# Substitutions in a minibinder against a peptidyl-prolyl isomerase

Our target was a peptidyl-prolyl cis-trans isomerase from Bacteroidota.

Target sequence: MTESGSGLRYMIYEEGNGLTAKKGILATINYSIKVITGDIVYSSRQDGPLTFIVGKGEVISGLEEGILLLNVGDKAKFIIPSHLAYGLVGDGNLIPAKTTLIYDIELLNLKQPN

Starting binder sequence: MISYKELAEELKEILSTPSPSGGFDDAVNFIIDNGYEITKEELFKLIGENYDKMETVDEAVKILIEILKDYENN

Predicted structure:
């Protein structure tokens, strides 16, 4: 696994051949999110794919950084320390304070926002 | 530019509030928007290096102010 300067750890384990993500583009992902102990707390299998504009603060900063490393069709695993995730208070729901997350991501599509 | 005291008060509110992007992203954006000459990447690096000392929001705010003071003096 590779570690960035922010502390994000990542591995692209399946490579696509599509466009690379960039700020301002609309991204659609499959995901599973689990705490470091292995429990899945959120998934696109349960809630459907997530669509967001890259760089607009709609997702945690670890994912904002990680998505910029991906091409459409990539599958990647991110280990996201809580200062790049939900920090000292958690998400107010299933993710506790100071919790490291594992994101398993498939970048499905990139599209210019209308 | 706001005082360190005003900054600490705002950072405490930000870091105490759940958000879709996480509290530290909002805190970092607030710092940069208030004229501090540190990059987002550098600030996250320094936060990560000191994160083991940030057990509470009050400790995190104190450490963030110390990071900014040290950065301005160097």
């Amino acid at each position: 696994m590779t570690e960035s300067g922010s502390g994000l750890r990542y591995m692209i384990y399946e490579e696509g051949n599509g466009l690379t993500a960039k700020k301002g583009i609309l991204a659609t992902i499959n995901y599973s999110i689990k705490v470091i102990t292995g429990d899945i707390v959120y998934s696109s299998r349960q809630d459907g794919p997530l669509t967001f504009i890259v760089g607009k603060g709609e997702v945690i900063s670890g994912l904002e950084e990680g998505i910029l490393l991906l091409n459409v069709g990539d599958k990647a695993k991110f280990i996201i320390p809580s200062h790049l995730a939900y920090g000292l208070v958690g998400d107010g729901n299933l993710i506790p304070a100071k919790t490291t997350l594992i994101y398993d991501i498939e970048l499905l599509n990139l599209k210019q926002p209308n | 530019m706001i005082s360190y005291k005003e900054l600490a008060e705002e950072l405490k509110e930000i870091l105490s509030t759940p958000s879709p992007s996480g509290g530290f992203d909002d805190a970092v954006n607030f710092i940069i928007d208030n004229g501090y000459e540190i990059t987002k990447e550098e600030l996250f690096k320094l936060i990560g290096e000191n994160y083991d000392k940030m057990e509470t929001v009050d400790e995190a705010v104190k450490i963030l102010i110390e990071i900014l003071k040290d950065y301005e003096n160097n």

Every structure and every change in binding here was predicted by a computational model, not measured.

## 1. L15F+F24H+D25L+F44I

The mutant L15F+F24H+D25L+F44I ranked worse than the start, which remained our working design. Binder Phe24 had rested against target His83, Gly87 and Leu88, and binder Phe44 against target Ser61 and Leu84. The mutant could not be placed reliably. Losing those phenyl rings was a plausible cause, though no substitution was tested alone.

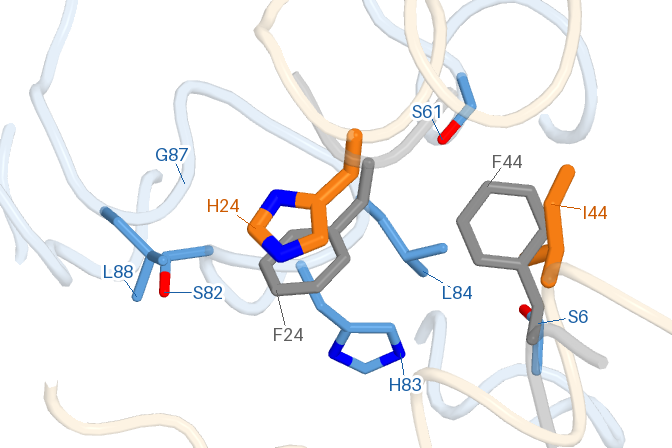
F24H and F44I, with old side chains gray and new ones orange, near target Ser61, His83, Leu84 and Leu88 in blue. Throughout, dashed lines are the polar contacts of just the one model drawn; the discussion ignores those that don't recur across predictions.

## 2. L15V+F24N+F44Q+Y51T

L15V+F24N+F44Q+Y51T was inferior by the score. Binder Tyr51 had hydrogen-bonded to target Ser82 while lying against target His83, Leu88 and Lys98. Here it and both phenylalanines became smaller polar residues, probably removing useful hydrophobic surface, and the binding mode became uncertain.

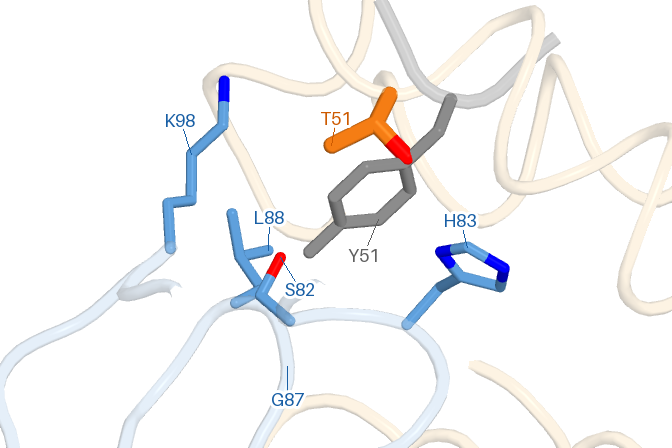
Y51T beside target Ser82, His83, Leu88 and Lys98.

## 3. S16D+G22L+F44W+I47W

With S16D+G22L+F44W+I47W, the modelled interaction got much weaker. Binder Gly22 had grazed target Ile60, Ala85 and Tyr86, and binder Ile47 had leaned on target His83. A leucine and two tryptophans may have overcrowded the interface, but there was no dependable complex to check.

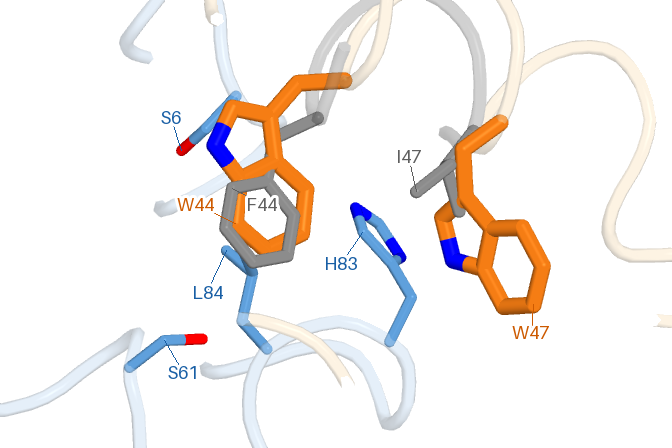
F44W and I47W near target Ser61, His83 and Leu84.

## 4. K45R

K45R left the ranking essentially unchanged and was not kept. Binder Lys45 had just brushed target Gly5, and arginine brushed target Ser6 as well, while binder Pro18 lost its contact with target Asp91. Exchanging positive side chains at such a marginal contact seemed to matter little.

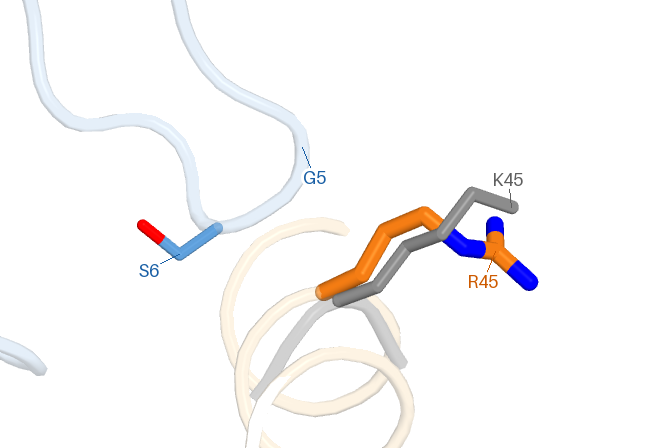
K45R beside target Gly5 and Ser6.

## 5. P20I+N29H

P20I+N29H ranked better and became the working design. Like the proline before it, binder Ile20 only skimmed target Glu58, Val59, Ile60 and Tyr86, and binder position 29 had no steady partner before or after. Binder Lys45 settled against target Gly5, but the contacts did not really explain the gain.

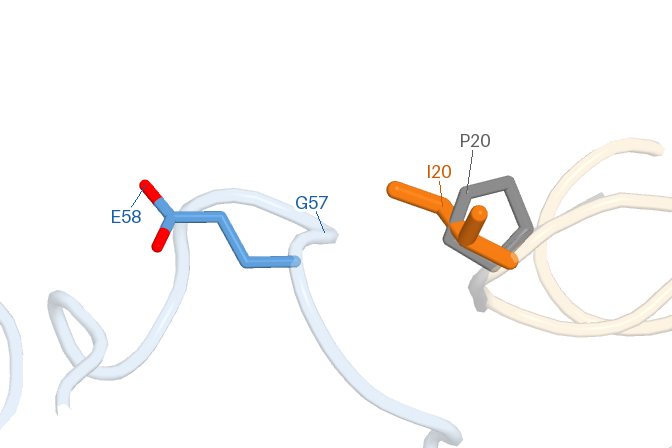
P20I beside target Gly57 and Glu58.

## 6. I20E

I20E weakened the modelled interaction, so the isoleucine stayed. Binder Glu20 gained a backbone hydrogen bond to target Tyr86, yet binder Ser21 and Lys45 lost their packing against target Gly57 and Gly5, respectively. Perhaps the carboxylate also sat uncomfortably near target Glu58. Notice that a new hydrogen bond did not guarantee progress.

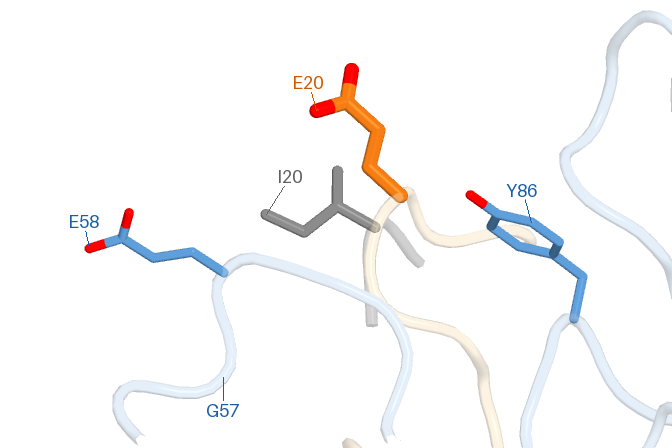
I20E with target Gly57, Glu58 and Tyr86.

## 7. I20P+S21G

I20P+S21G came out about level and was set aside. The restored binder Pro20 touched the target only lightly. Binder Gly21 formed a backbone-to-backbone hydrogen bond with target Gly57, replacing the serine's packing there. So isoleucine was apparently dispensable, at least with glycine next door.

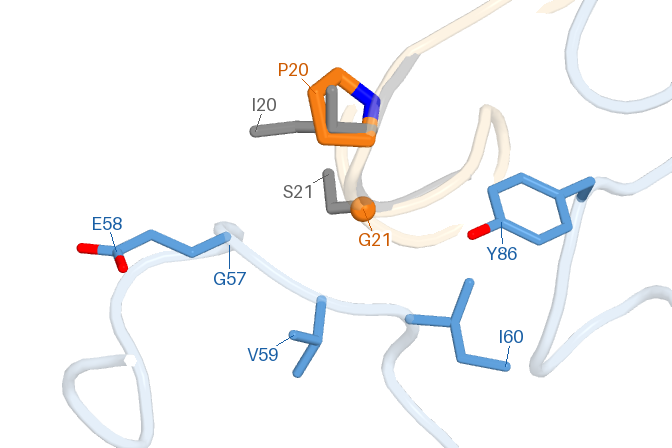
S21G and I20P near target Gly57, Glu58, Val59 and Tyr86.

## 8. P18I+F44L+I47A+Y51L

By the score, P18I+F44L+I47A+Y51L was far inferior. Binder Pro18 had nestled against target Val89, Asp91 and Gly92, while binder Phe44, Ile47 and Tyr51 had all met target His83. No trustworthy arrangement emerged. Trimming the side chains around that histidine likely cost packing, though the proline's loss could also have contributed.

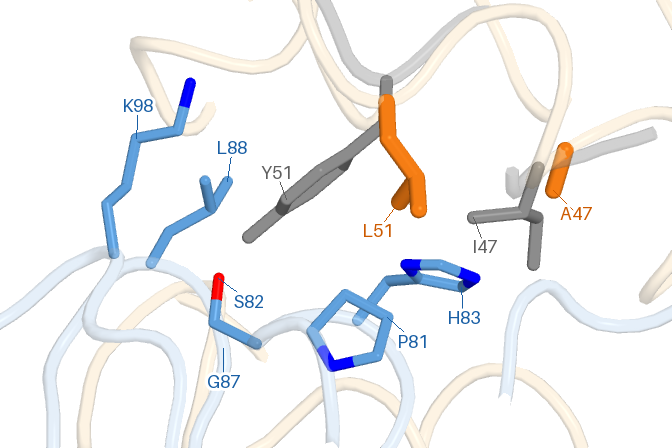
Y51L and I47A, laid onto the earlier design's pose, near target Ser82, His83, Leu88 and Lys98.

## 9. G22F+D25V

G22F+D25V ranked much worse. Binder Asp25 had lain against target Ser61, and valine removed its polar group. Phenylalanine added bulk where binder Gly22 had approached target Ile60, Ala85 and Tyr86. As with leucine there in mutant 3, the binder's placement became unclear, which suggested a tight space without proving it.

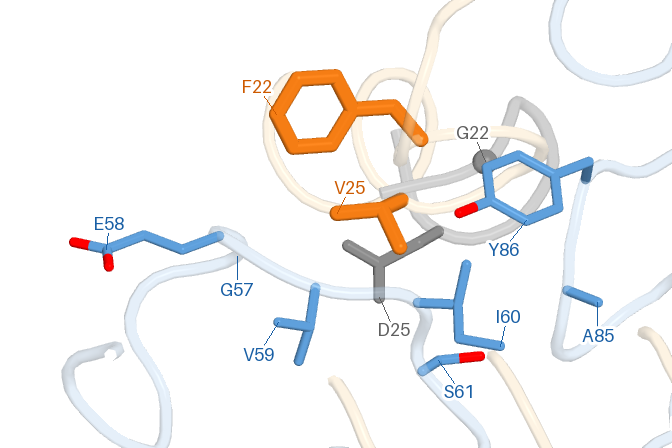
G22F and D25V among target Ile60, Ser61, Ala85 and Tyr86.

## 10. F44L+K45R+I47H+Y51F

F44L+K45R+I47H+Y51F made the modelled interaction far weaker. Binder position 51 kept its ring but lost its hydroxyl, the likely link to target Ser82. Beside target His83, binder position 44 shrank and position 47 turned polar. Without a convincing model of the complex, the blame could not be divided.

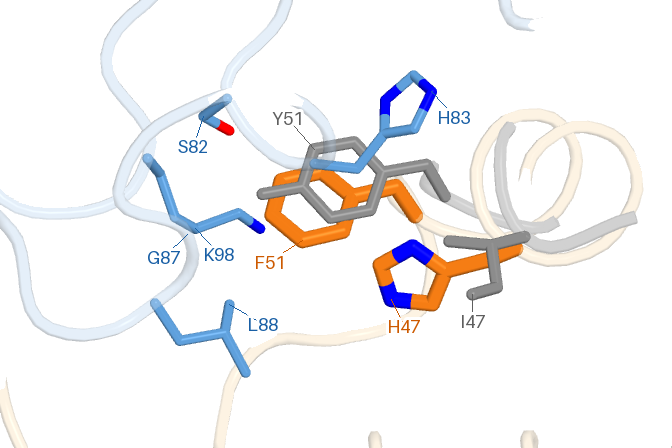
Y51F and I47H beside target Ser82, His83 and Leu88.

## 11. D25N

D25N was far superior by the score and entered the working design. Binder Asn25 still lay against target Ser61, but now hydrogen-bonded to target Glu64 and the backbone of target Val59. Why might so small a substitution matter? An amide can donate hydrogen bonds, which a charged aspartate cannot, so it probably turned repulsion from that glutamate into attraction.

The surroundings adjusted too. Binder Ile20 gained a backbone hydrogen bond to target Tyr86, binder His29 met target Gly57, and binder Ser21 shifted from that glycine to target Val59. The losses included binder Met54's backbone bond to target Lys98.

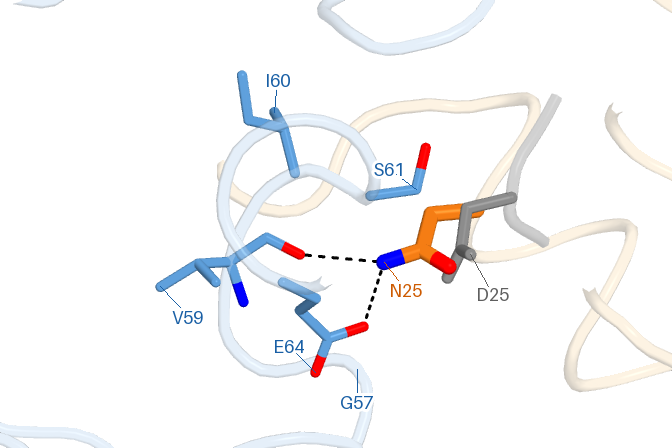
D25N with target Val59, Ser61 and Glu64.

## 12. G23P+E49K+N73S+N74Q

The modelled interaction got stronger with G23P+E49K+N73S+N74Q, and all four substitutions were carried forward. Binder Gly23 had scarcely reached target Ala85, whereas proline sat against target Tyr86. Proline suits aromatic neighbours and may also have stiffened the start of the binder's second helix. The other three positions made no lasting target contact, but nothing isolated the proline's share.

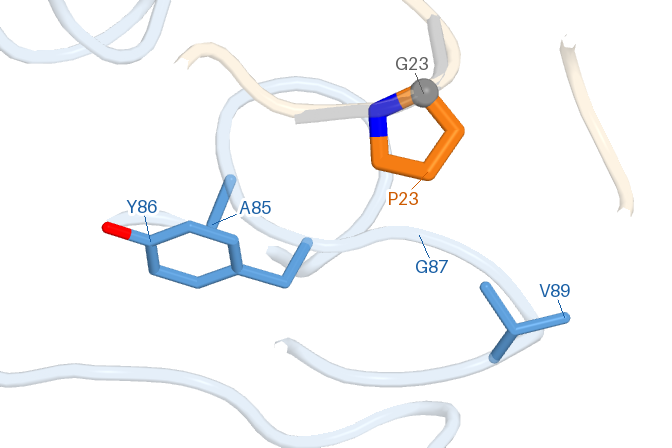
G23P near target Ala85, Tyr86 and Gly87.

## 13. S16W+I20F+Y51Q+V57I

S16W+I20F+Y51Q+V57I ranked far worse than the working design. Binder positions 16, 20 and 57 kept their contacts. Binder Gln51 hydrogen-bonded to target His83 but gave up the tyrosine's hold on target Ser82 and Leu88, and binder Asn25 lost its bond to target Glu64. Either loss could have contributed.

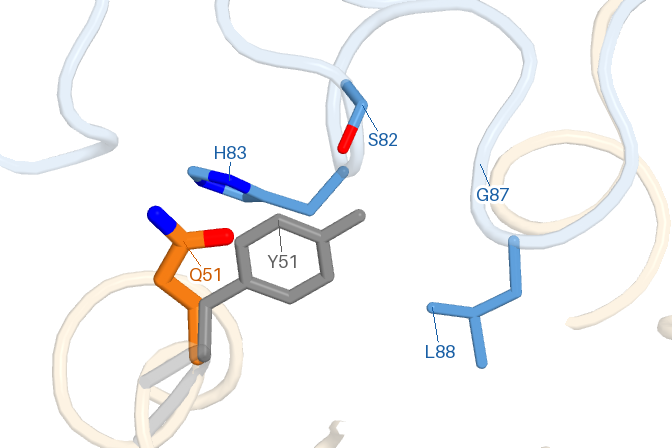
Y51Q beside target Ser82, His83 and Leu88.

## 14. F24L

F24L sharply weakened the modelled interaction. Binder Phe24 had covered target His83, Gly87 and Leu88, and with leucine the binder found no well-defined position. Here we could blame a single substitution. Leucine is hydrophobic too, so this patch seemed to need the size and flat face of the ring.

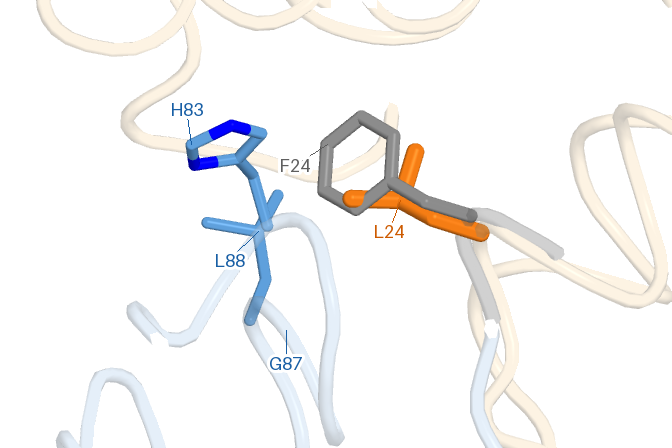
F24L with target His83, Gly87 and Leu88.

## 15. P18H

P18H ranked about the same, and proline stayed. Binder His18 preserved the packing against target Val89, Asp91 and Gly92 and added a hydrogen bond to the backbone of target Gly90. Contacts with target Lys98 returned, but binder Asn25 lost its bonds to target Val59 and Glu64. The gains and losses may have cancelled.

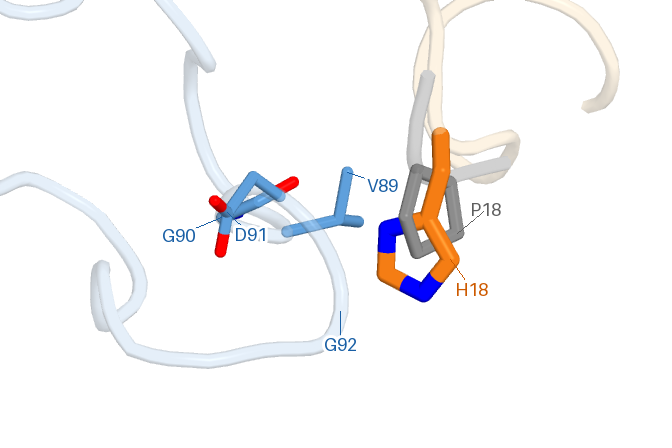
P18H alongside target Val89, Gly90, Asp91 and Gly92.

## 16. I20E+S21T+P23A+G48N

I20E+S21T+P23A+G48N was roughly equal by the score and was not adopted. Binder Asn48 hydrogen-bonded to target His83 and the backbone of target Gly5, where glycine had offered little, and binder Thr21 met target Glu58. Meanwhile, binder positions 20 and 23 lost their respective bond and packing with target Tyr86, and binder Asn25 released target Glu64. It looked like another even trade.

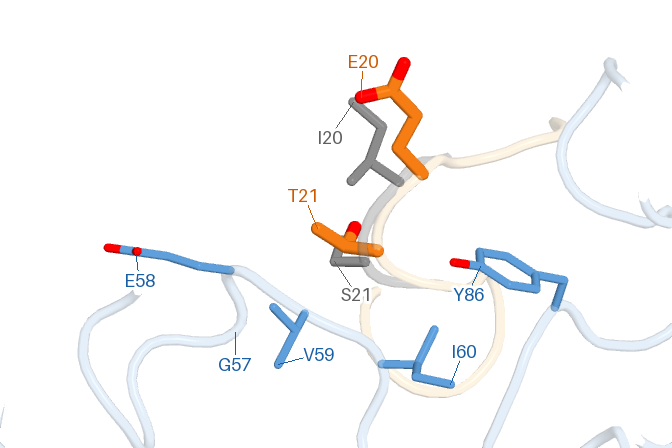
S21T and I20E near target Gly57, Glu58, Ile60 and Tyr86.

## What this target wanted

The best design was mutant 12, which ranked far better than the start and carried P20I+G23P+D25N+N29H+E49K+N73S+N74Q.

Final binder sequence: MISYKELAEELKEILSTPSISGPFNDAVHFIIDNGYEITKEELFKLIGKNYDKMETVDEAVKILIEILKDYESQ

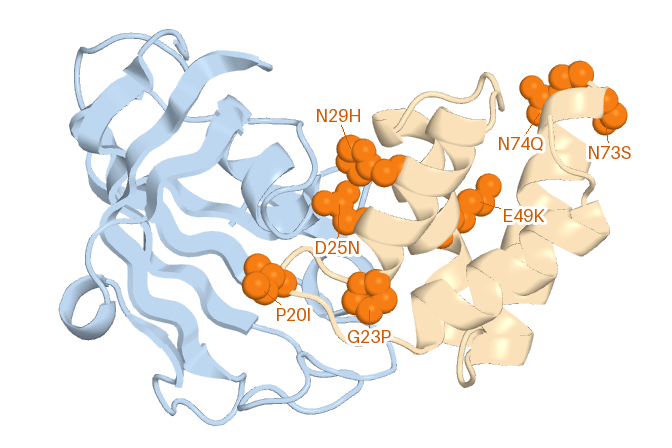
The final complex, with the target pale blue, the binder pale orange and side chains that differ from the start as orange spheres.

So what did the predictions favor? First, they favored a hydrophobic, largely aromatic cluster over target Ser82 to Leu88. Binder Phe24 had the clearest support. Binder Phe44, Ile47, Tyr51 and Val57 completed the cluster, but were only ever changed alongside other residues.

Second, they favored a neutral hydrogen-bond donor, asparagine, at binder position 25, facing target Val59 and Glu64. Around it, the best model had binder Pro23 and the Ile20 backbone engaging target Tyr86, and binder Pro18 on the target's Val89 to Gly92 loop, where histidine did about as well. Binder Lys40 and Glu41, never varied, formed salt bridges with target Glu64 and Lys23, respectively.

Finally, the predictions argued against aspartate at binder position 25 and leucine at 24. Less certainly, they disfavored bulk at 22 and replacing the aromatics at 44 and 51 with smaller side chains. New hydrogen bonds brought no predicted gain when those of binder Asn25 were disrupted along the way.